Researcher: The target is the bacterial 16S rRNA (guanine(966)-N(2))-methyltransferase RsmD, with the sequence MRITGGQAKGRVLASLKGWNIRPTSDRVREAIFNLIGQDVTGLKILDLFAGTGSLGIEALSRGASRVLFIDNSLQSIKLIKKNLARSGYEPLGFVWKKDLTKGLPLRHPMLKEKFDLIFVDPPYEKEMIPPLLGELSDRDLLGSPAIAVAESFKTEMLPEVLGKLQMVKSRIYGETKISIYHFHPRITDNK

The starting minibinder is SARERLEIYSAFANENLADLEPEYEELIREAPDDPEKRRELEADLEEFRSEARTYDELLRRARR

Backbone model:
């Protein structure tokens, strides 16, 4: 697994094959940044169900200012910390063990800062994406503008609209569907 | 502000440790036959403990 762009392009990241961690492929990760933009300089990133941390670390390599990684697996937490060390981005990554099946811990101070780019890659067939994106949209946790990237199984149907989030793109890469949402709070306030 | 951020990070590191510590302690108790694995688990737990202590120390210095 390799960083595909930015300052750390080509750096090798660790993965645990055969575990419950399903890494986003280098191809899919590169395609995500082709869809949302190559340069995420200064953006604050939220990486939900972070797994190996590859998406958030890719964003750091491409100029993001900070990433909050959230996962409930000890194996994931350990991998993310290892990969932050391997990439040299330890000071910019915060790794949090939380069970997101119960929703976001919305009152926690770490979530008080607004996020500009959100990755959401829950276990397939759990239908967690719409509730989590809805909470992000409703709870003033998103910058203006903000982008949410949802990773799902190719056949999972996701809503076109979730509160103030509107799907603008959807692409299939093998078994994976990438859905891009844009946050538009001012447009909805005028209607 | 820098101090408000340190308060947030200190609270985060301690809450994260509170979630992780019981799980690591159980794994350490349940893995008696592999000294290398036990040492790895203990080292992992110590990293989280050290992170919490680091932010606590930085916050204490910032308060003076």
């Amino acid at each position: 697994m390799r960083i595909t762009g930015g300052q750390a392009k080509g750096r090798v990241l660790a993965s645990l094959k055969g575990w419950n961690i399903r890494p986003t492929s280098d191809r899919v990760r590169e395609a995500i940044f082709n869809l949302i933009g190559q340069d995420v300089t200064g953006l604050k990133i939220l990486d939900l169900f972070a797994g190996t941390g590859s998406l958030g670390i890719e964003a750091l390599s491409r100029g993001a200012s900070r990433v909050l990684f959230i996962d409930n697996s000890l194996q994931s937490i350990k991998l993310i910390k290892k990969n932050l060390a391997r990439s040299g981005y330890e000071p910019l990554g915060f790794v949090w063990k939380k069970d997101l099946t119960k929703g976001l811990p919305l009152r926690h101070p770490m979530l008080k800062e607004k996020f500009d780019l959100i990755f959401v890659d829950p276990p397939y067939e759990k239908e967690m994406i719409p509730p989590l994106l809805g909470e992000l949209s409703d709870r003033d946790l998103l910058g203006s503008p903000a982008i949410a990237v949802a990773e799902s199984f190719k056949t999972e149907m996701l809503p076109e609209v979730l509160g103030k989030l509107q799907m603008v793109k959807s692409r299939i890469y093998g078994e994976t569907k990438i859905s891009i949402y844009h946050f538009h709070p001012r447009i909805t306030d005028n209607k | 502000s820098a101090r408000e951020r340190l308060e947030i990070y200190s609270a985060f590191a301690n809450e994260n440790l509170a979630d992780l510590e019981p799980e690591y302690e159980e794994l350490i108790r349940e893995a008696p036959d592999d000294p290398e694995k036990r040492r790895e688990l203990e080292a992992d737990l110590e990293e989280f403990r050290s992170e919490a202590r680091t932010y606590d120390e930085l916050l204490r210095r910032a308060r003076r």

Modeller: All structures here are computed, so every effect on binding is a prediction rather than a measurement.

Researcher: What does E40D do in the binder's second helix?

Modeller: It scores about level with the starting design, which remains the baseline. Binder E40 lies against target K78 and forms a salt bridge with it. The shorter aspartate makes no lasting contact. That bridge seems dispensable, perhaps because binder D44 also pairs with K78.

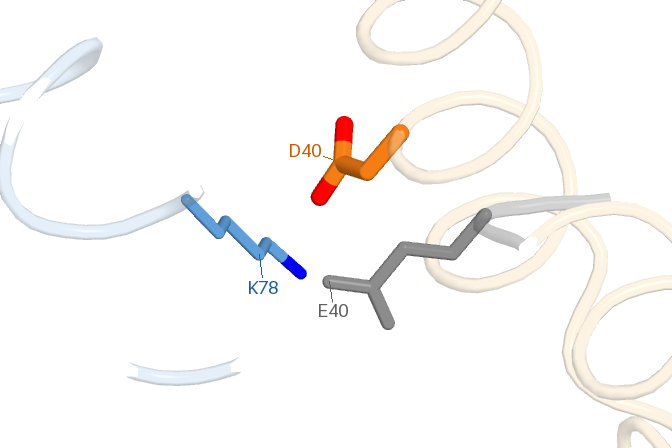
E40D near target K78, with the old side chain in gray, the new one in orange and target residues in blue. Dashes in these pictures mark polar contacts in a single prediction; the text follows the consensus of the predictions, so the two can differ.

Researcher: And A11F, in the first helix?

Modeller: The modelled interaction gets much stronger, and this becomes the baseline. Alanine has no steady partner, whereas phenylalanine reaches target W96 and H108, whose rings suit an aromatic neighbor. Binder F12 also picks up target L68. Some contacts go, including the bridge from binder D19 to target K98, but the added nonpolar packing apparently outweighs them.

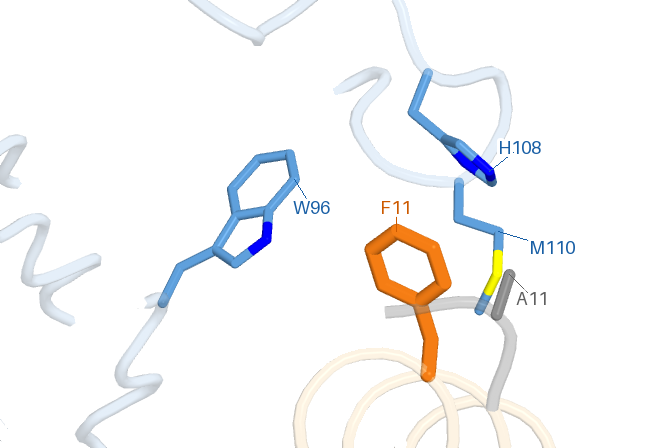
A11F beside target W96, H108 and M110.

Researcher: What happens with F11E+E23K?

Modeller: The pair is strongly disfavored by the calculation. No reliable pose emerges, so I can only reason from the baseline. F11E replaces the ring against target W96 and H108 with a charge. E23K puts a positive group where the binder had a salt bridge to target K97. Either could be responsible.

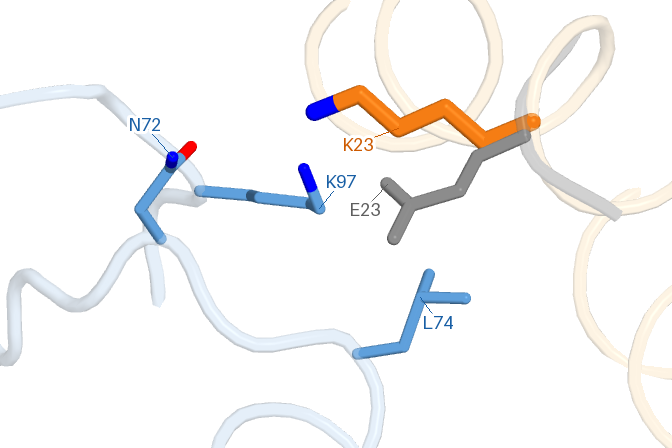
E23K overlaid on the earlier design's pose, with target N72, L74 and K97.

Researcher: How does Y9F+E51M fare?

Modeller: It scores far below the baseline, and its placement is uncertain. Binder Y9 rests on target F94 and hydrogen bonds to the backbone of E90 and P91, and phenylalanine lacks the hydroxyl for that. Methionine at binder position 51 cannot keep the salt bridge to target K81. Two polar links go together, so their costs can't be separated.

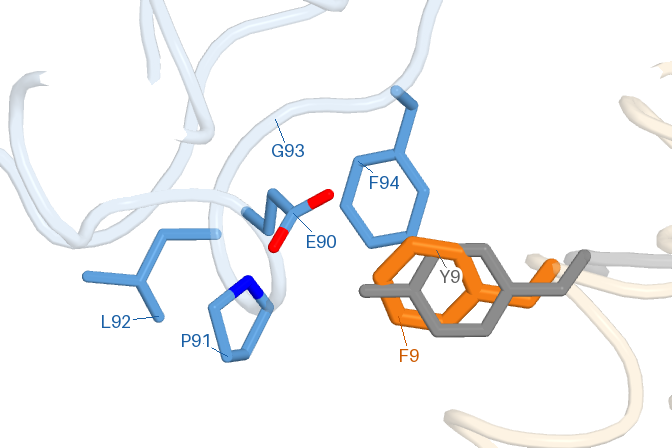
Y9F beside the target stretch from E90 to F94.

Researcher: What about N16E alone?

Modeller: It is predicted to impair binding severely, leaving no trustworthy pose. Binder N16 hydrogen bonds to the backbone of target V95 and K97, in a strand. An asparagine amide can both donate and accept hydrogen bonds, while glutamate is longer, charged and only accepts. Losing that fit to the backbone is the likely cause.

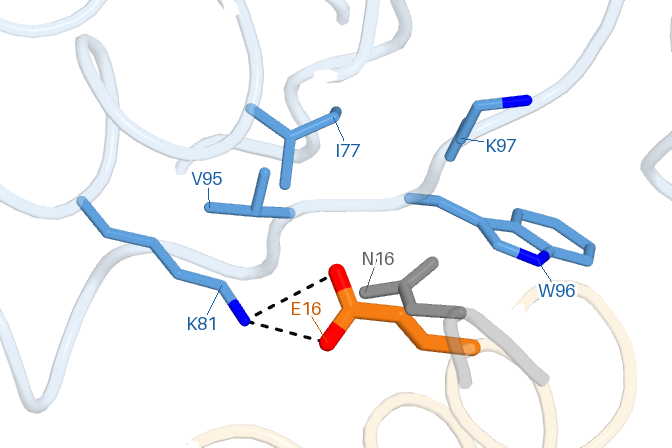
N16E with target V95, W96 and K97.

Researcher: Where does E7N+I8P+E23M land?

Modeller: Far below the baseline, with no dependable binding geometry. Binder E7 has no steady target contact, I8 leans on target F94, and E23 touches target L74 while bridging to K97. Proline could disrupt the first helix, and methionine removes the bridging charge. I suspect the proline, but this step doesn't isolate it.

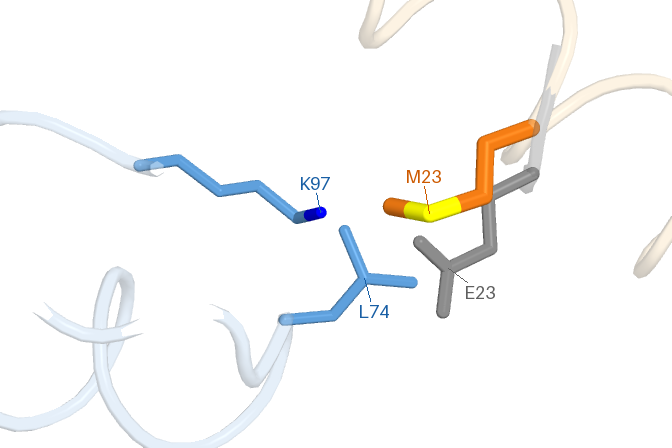
E23M overlaid on the earlier design's pose, with target L74 and K97.

Researcher: And E7R+L20F+E51D?

Modeller: The modelled interaction gets much weaker, and the complex cannot be placed with confidence. Binder L20 sits against target L74 and K97, where a ring may be too bulky. E51D shortens the acid facing target K81, and E7R reverses a charge with no regular partner. Blame can't be assigned from this alone.

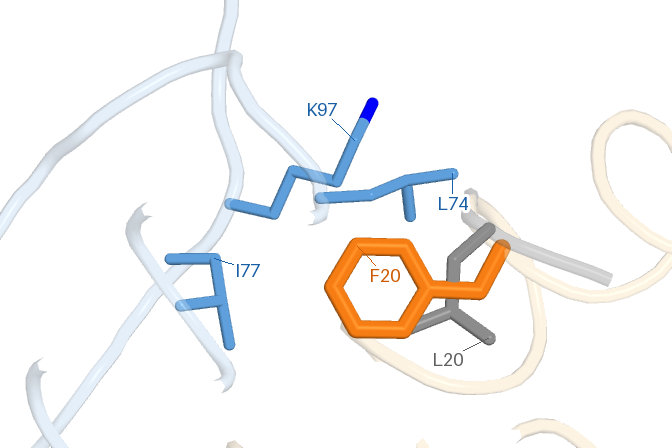
L20F among target L74, I77 and K97.

Researcher: What does E51D do by itself?

Modeller: Predicted binding is essentially unchanged, so the baseline still carries only A11F. Aspartate keeps the salt bridge to target K81, whose flexible side chain can presumably meet either acid. That points to E7R, L20F or the combination as the trouble in the previous step.

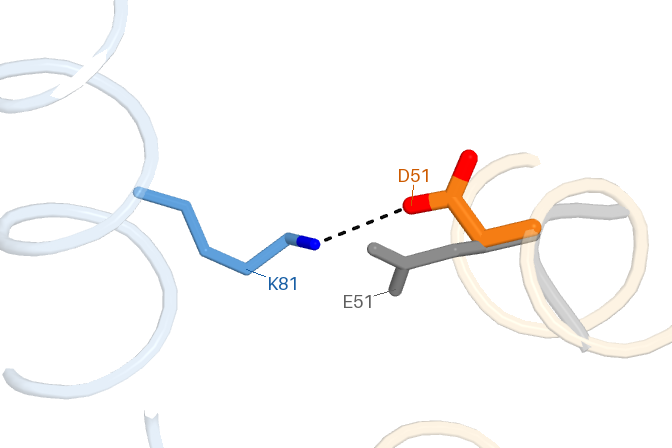
E51D facing target K81.

Researcher: What comes of I8A+Y9K?

Modeller: The calculation favors it, and both mutations join the baseline. Binder A8 keeps the contact with target F94 and adds M110. Binder K9 still lies along F94, hydrogen bonds to the backbone of target E90 and G93, and forms a salt bridge with E90. Lysine offers a nonpolar stem and a donor tip, much as tyrosine does, plus a charge. Binder R5 also gains target F94, and F12 gains H108, so the smaller alanine may let the helix settle differently. The credit belongs to the pair.

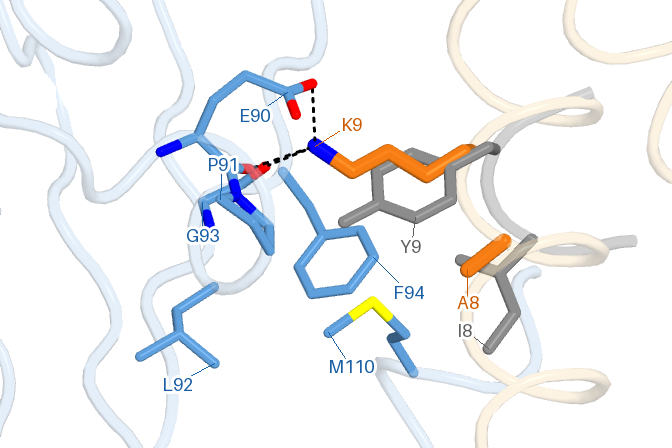
I8A+Y9K with target E90, G93, F94 and M110.

Researcher: How about R5Y?

Modeller: It makes no appreciable difference to the prediction and isn't kept. Binder R5 touches target F94 and hydrogen bonds to the backbone of P91. Tyrosine lies against both residues without that bond, which looks like an even trade.

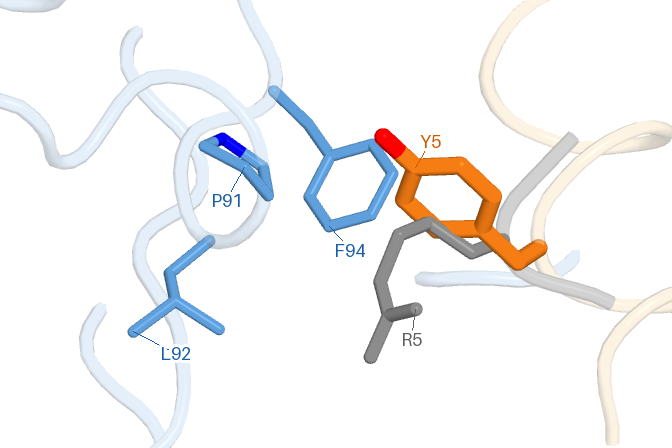
R5Y near target P91, L92 and F94.

Researcher: What is the outcome of E15K+F48M?

Modeller: A large predicted loss of binding, with the pose left unresolved. Binder E15 forms a salt bridge with target K98, so lysine there would turn attraction into repulsion. Binder F48 covers target I77, K78 and K81 on a helix, and methionine offers a narrower, more flexible surface. Both are plausible causes.

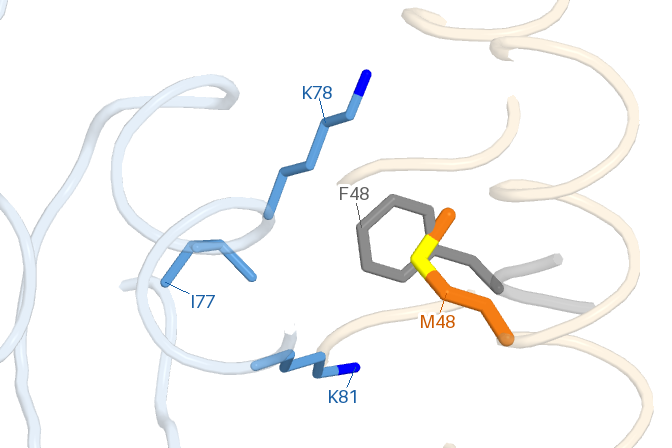
F48M against target I77, K78 and K81.

Researcher: And P35G?

Modeller: It scores on a par with the baseline, which stays. Neither proline nor glycine at this position in the binder's second helix has a steady target contact. Binder R5 gains some packing with target P91, to no evident effect.

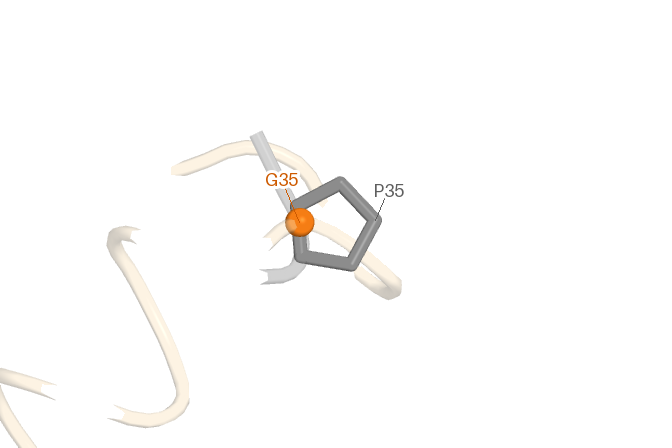
P35G, with no target residue close enough to be drawn.

Researcher: What does R5Y+D19A+D44E give?

Modeller: It is predicted to improve binding, and all three are carried forward. Binder Y5 rests on target F94. A19 gives up a salt bridge to target K97 but still touches it. The longer E44 keeps the bridge to target K78 and now also lies along its side chain, while binder E23 loses touch with target L74. Since R5Y alone is neutral, the gain probably involves D19A, D44E or the way the three combine.

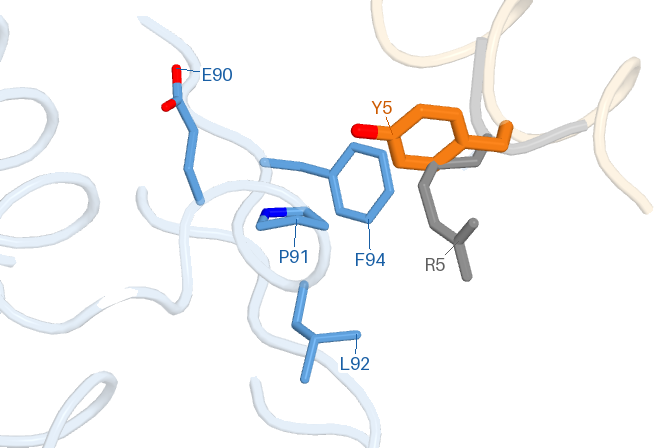
R5Y with target E90, P91, L92 and F94.

Researcher: How does L20F do alone on this baseline?

Modeller: The modelled interaction gets weaker. The ring keeps leucine's contacts with target L74 and K97 and adds I77. However, binder E23 loses its bridge to K97, and binder F48 leaves target K81 and picks up L74. The extra bulk seems to displace neighboring contacts at a cost greater than the gain.

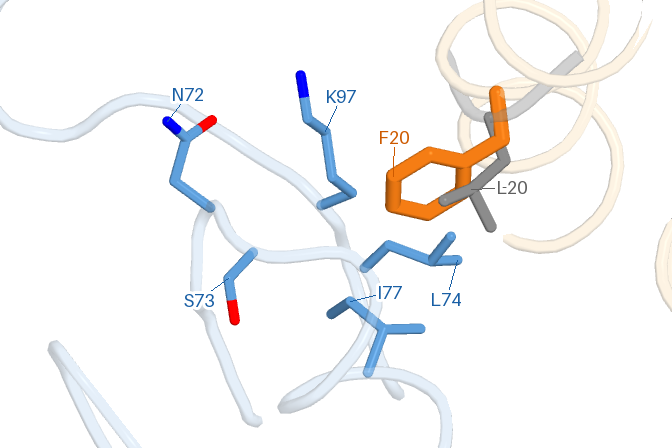
L20F with target L74, I77 and K97.

Researcher: What about F12I+A19W+L27M?

Modeller: That scores below the baseline. Binder F12 spans target L68, F94, W96, H108 and M110, whereas isoleucine reaches only F94 and W96. Despite its size, binder W19 merely grazes target K97 and K98, and position 27 only brushes target L74 as either leucine or methionine. Binder E15 also loses a hydrogen bond to target W96. Underfilling the hydrophobic patch is a reasonable explanation, though F12I isn't isolated.

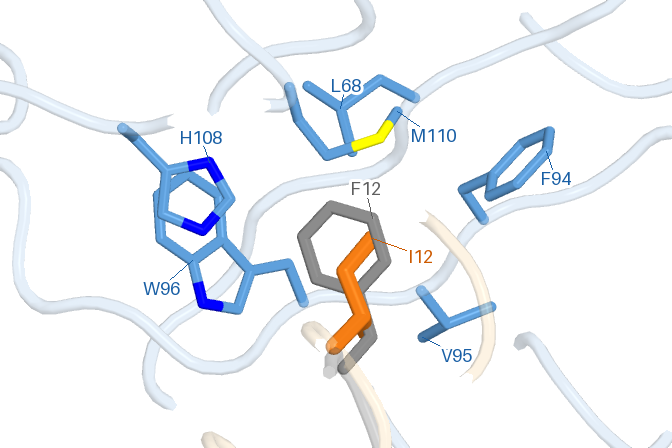
F12I among target L68, F94, W96, H108 and M110.

Researcher: And A19G+L20F+E23Y?

Modeller: The calculation disfavors it. Binder G19 hardly reaches target K97, and glycine tends to destabilize helices. F20 adds target S73 and I77, but binder F48 again loses target K81. Binder Y23 touches target L74 instead of bridging to K97. L20F already scores lower alone, and the other two don't rescue it.

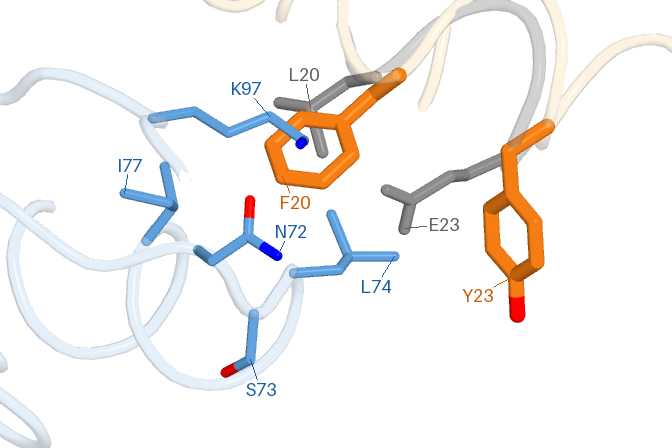
L20F+E23Y with target S73, L74, I77 and K97.

Researcher: What happens with K9A+L20F?

Modeller: Predicted binding drops sharply. Binder A9 loses the hydrogen bonds to the backbone of target E90 and G93 and scarcely meets F94. Nearby, binder A8 loses target M110 and F12 loses H108, while F20 again adds target I77. The drop is larger than with L20F alone, which suggests that K9 helps anchor this end of the helix.

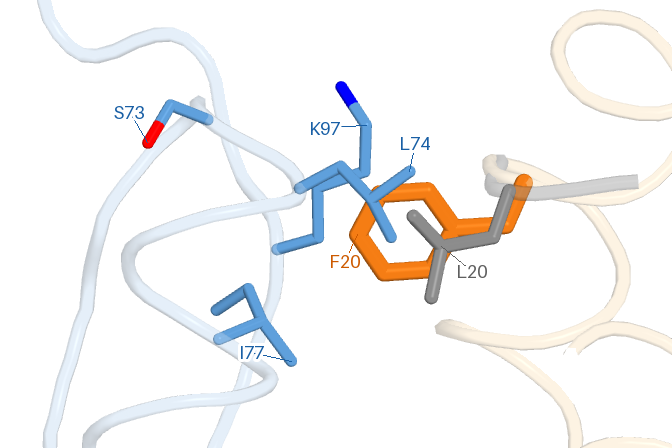
L20F with target S73, L74, I77 and K97.

Researcher: Which design comes out best overall?

Modeller: The one carrying R5Y+I8A+Y9K+A11F+D19A+D44E. It scores far above the starting design, and its interface is predicted with confidence. Its sequence is SAREYLEAKSFFANENLAALEPEYEELIREAPDDPEKRRELEAELEEFRSEARTYDELLRRARR

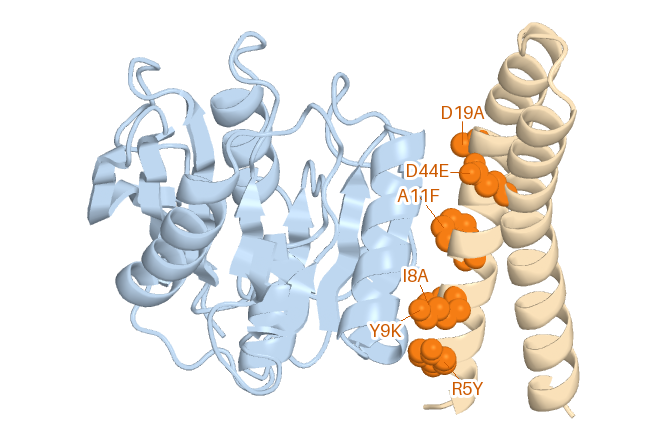
The final complex, with the target in pale blue, the binder in pale orange and side chains that differ from the start as orange spheres.

Researcher: So what does this target want from a binder?

Modeller: The predictions favor aromatic rings at binder positions 11 and 12, covering target W96, H108, F94, L68 and M110. F11 is the clearest single gain. Beside them, they favor a small residue at 8 paired with a long hydrogen bond donor at 9, such as lysine, reaching the target backbone around E90. Position 16 appears to need asparagine's amide for the backbone of target V95 and K97. Leucine is preferred to phenylalanine at 20, next to target L74, and the best design keeps F48 against target I77 and K81.

Around that core, the favored design sets acids at binder positions 15, 23, 44 and 51 opposite target K98, K97, K78 and K81, respectively. Either acid serves at 51, and the bridges from 19 and 40 seem expendable. The predictions argue against an acid at 16, a bulky ring at 20 and alanine at 9. Less certainly, since these appear only in combinations, they warn against reversing the charges at 15 or 23, putting proline at 8, or removing the rings at 11, 12 or 48.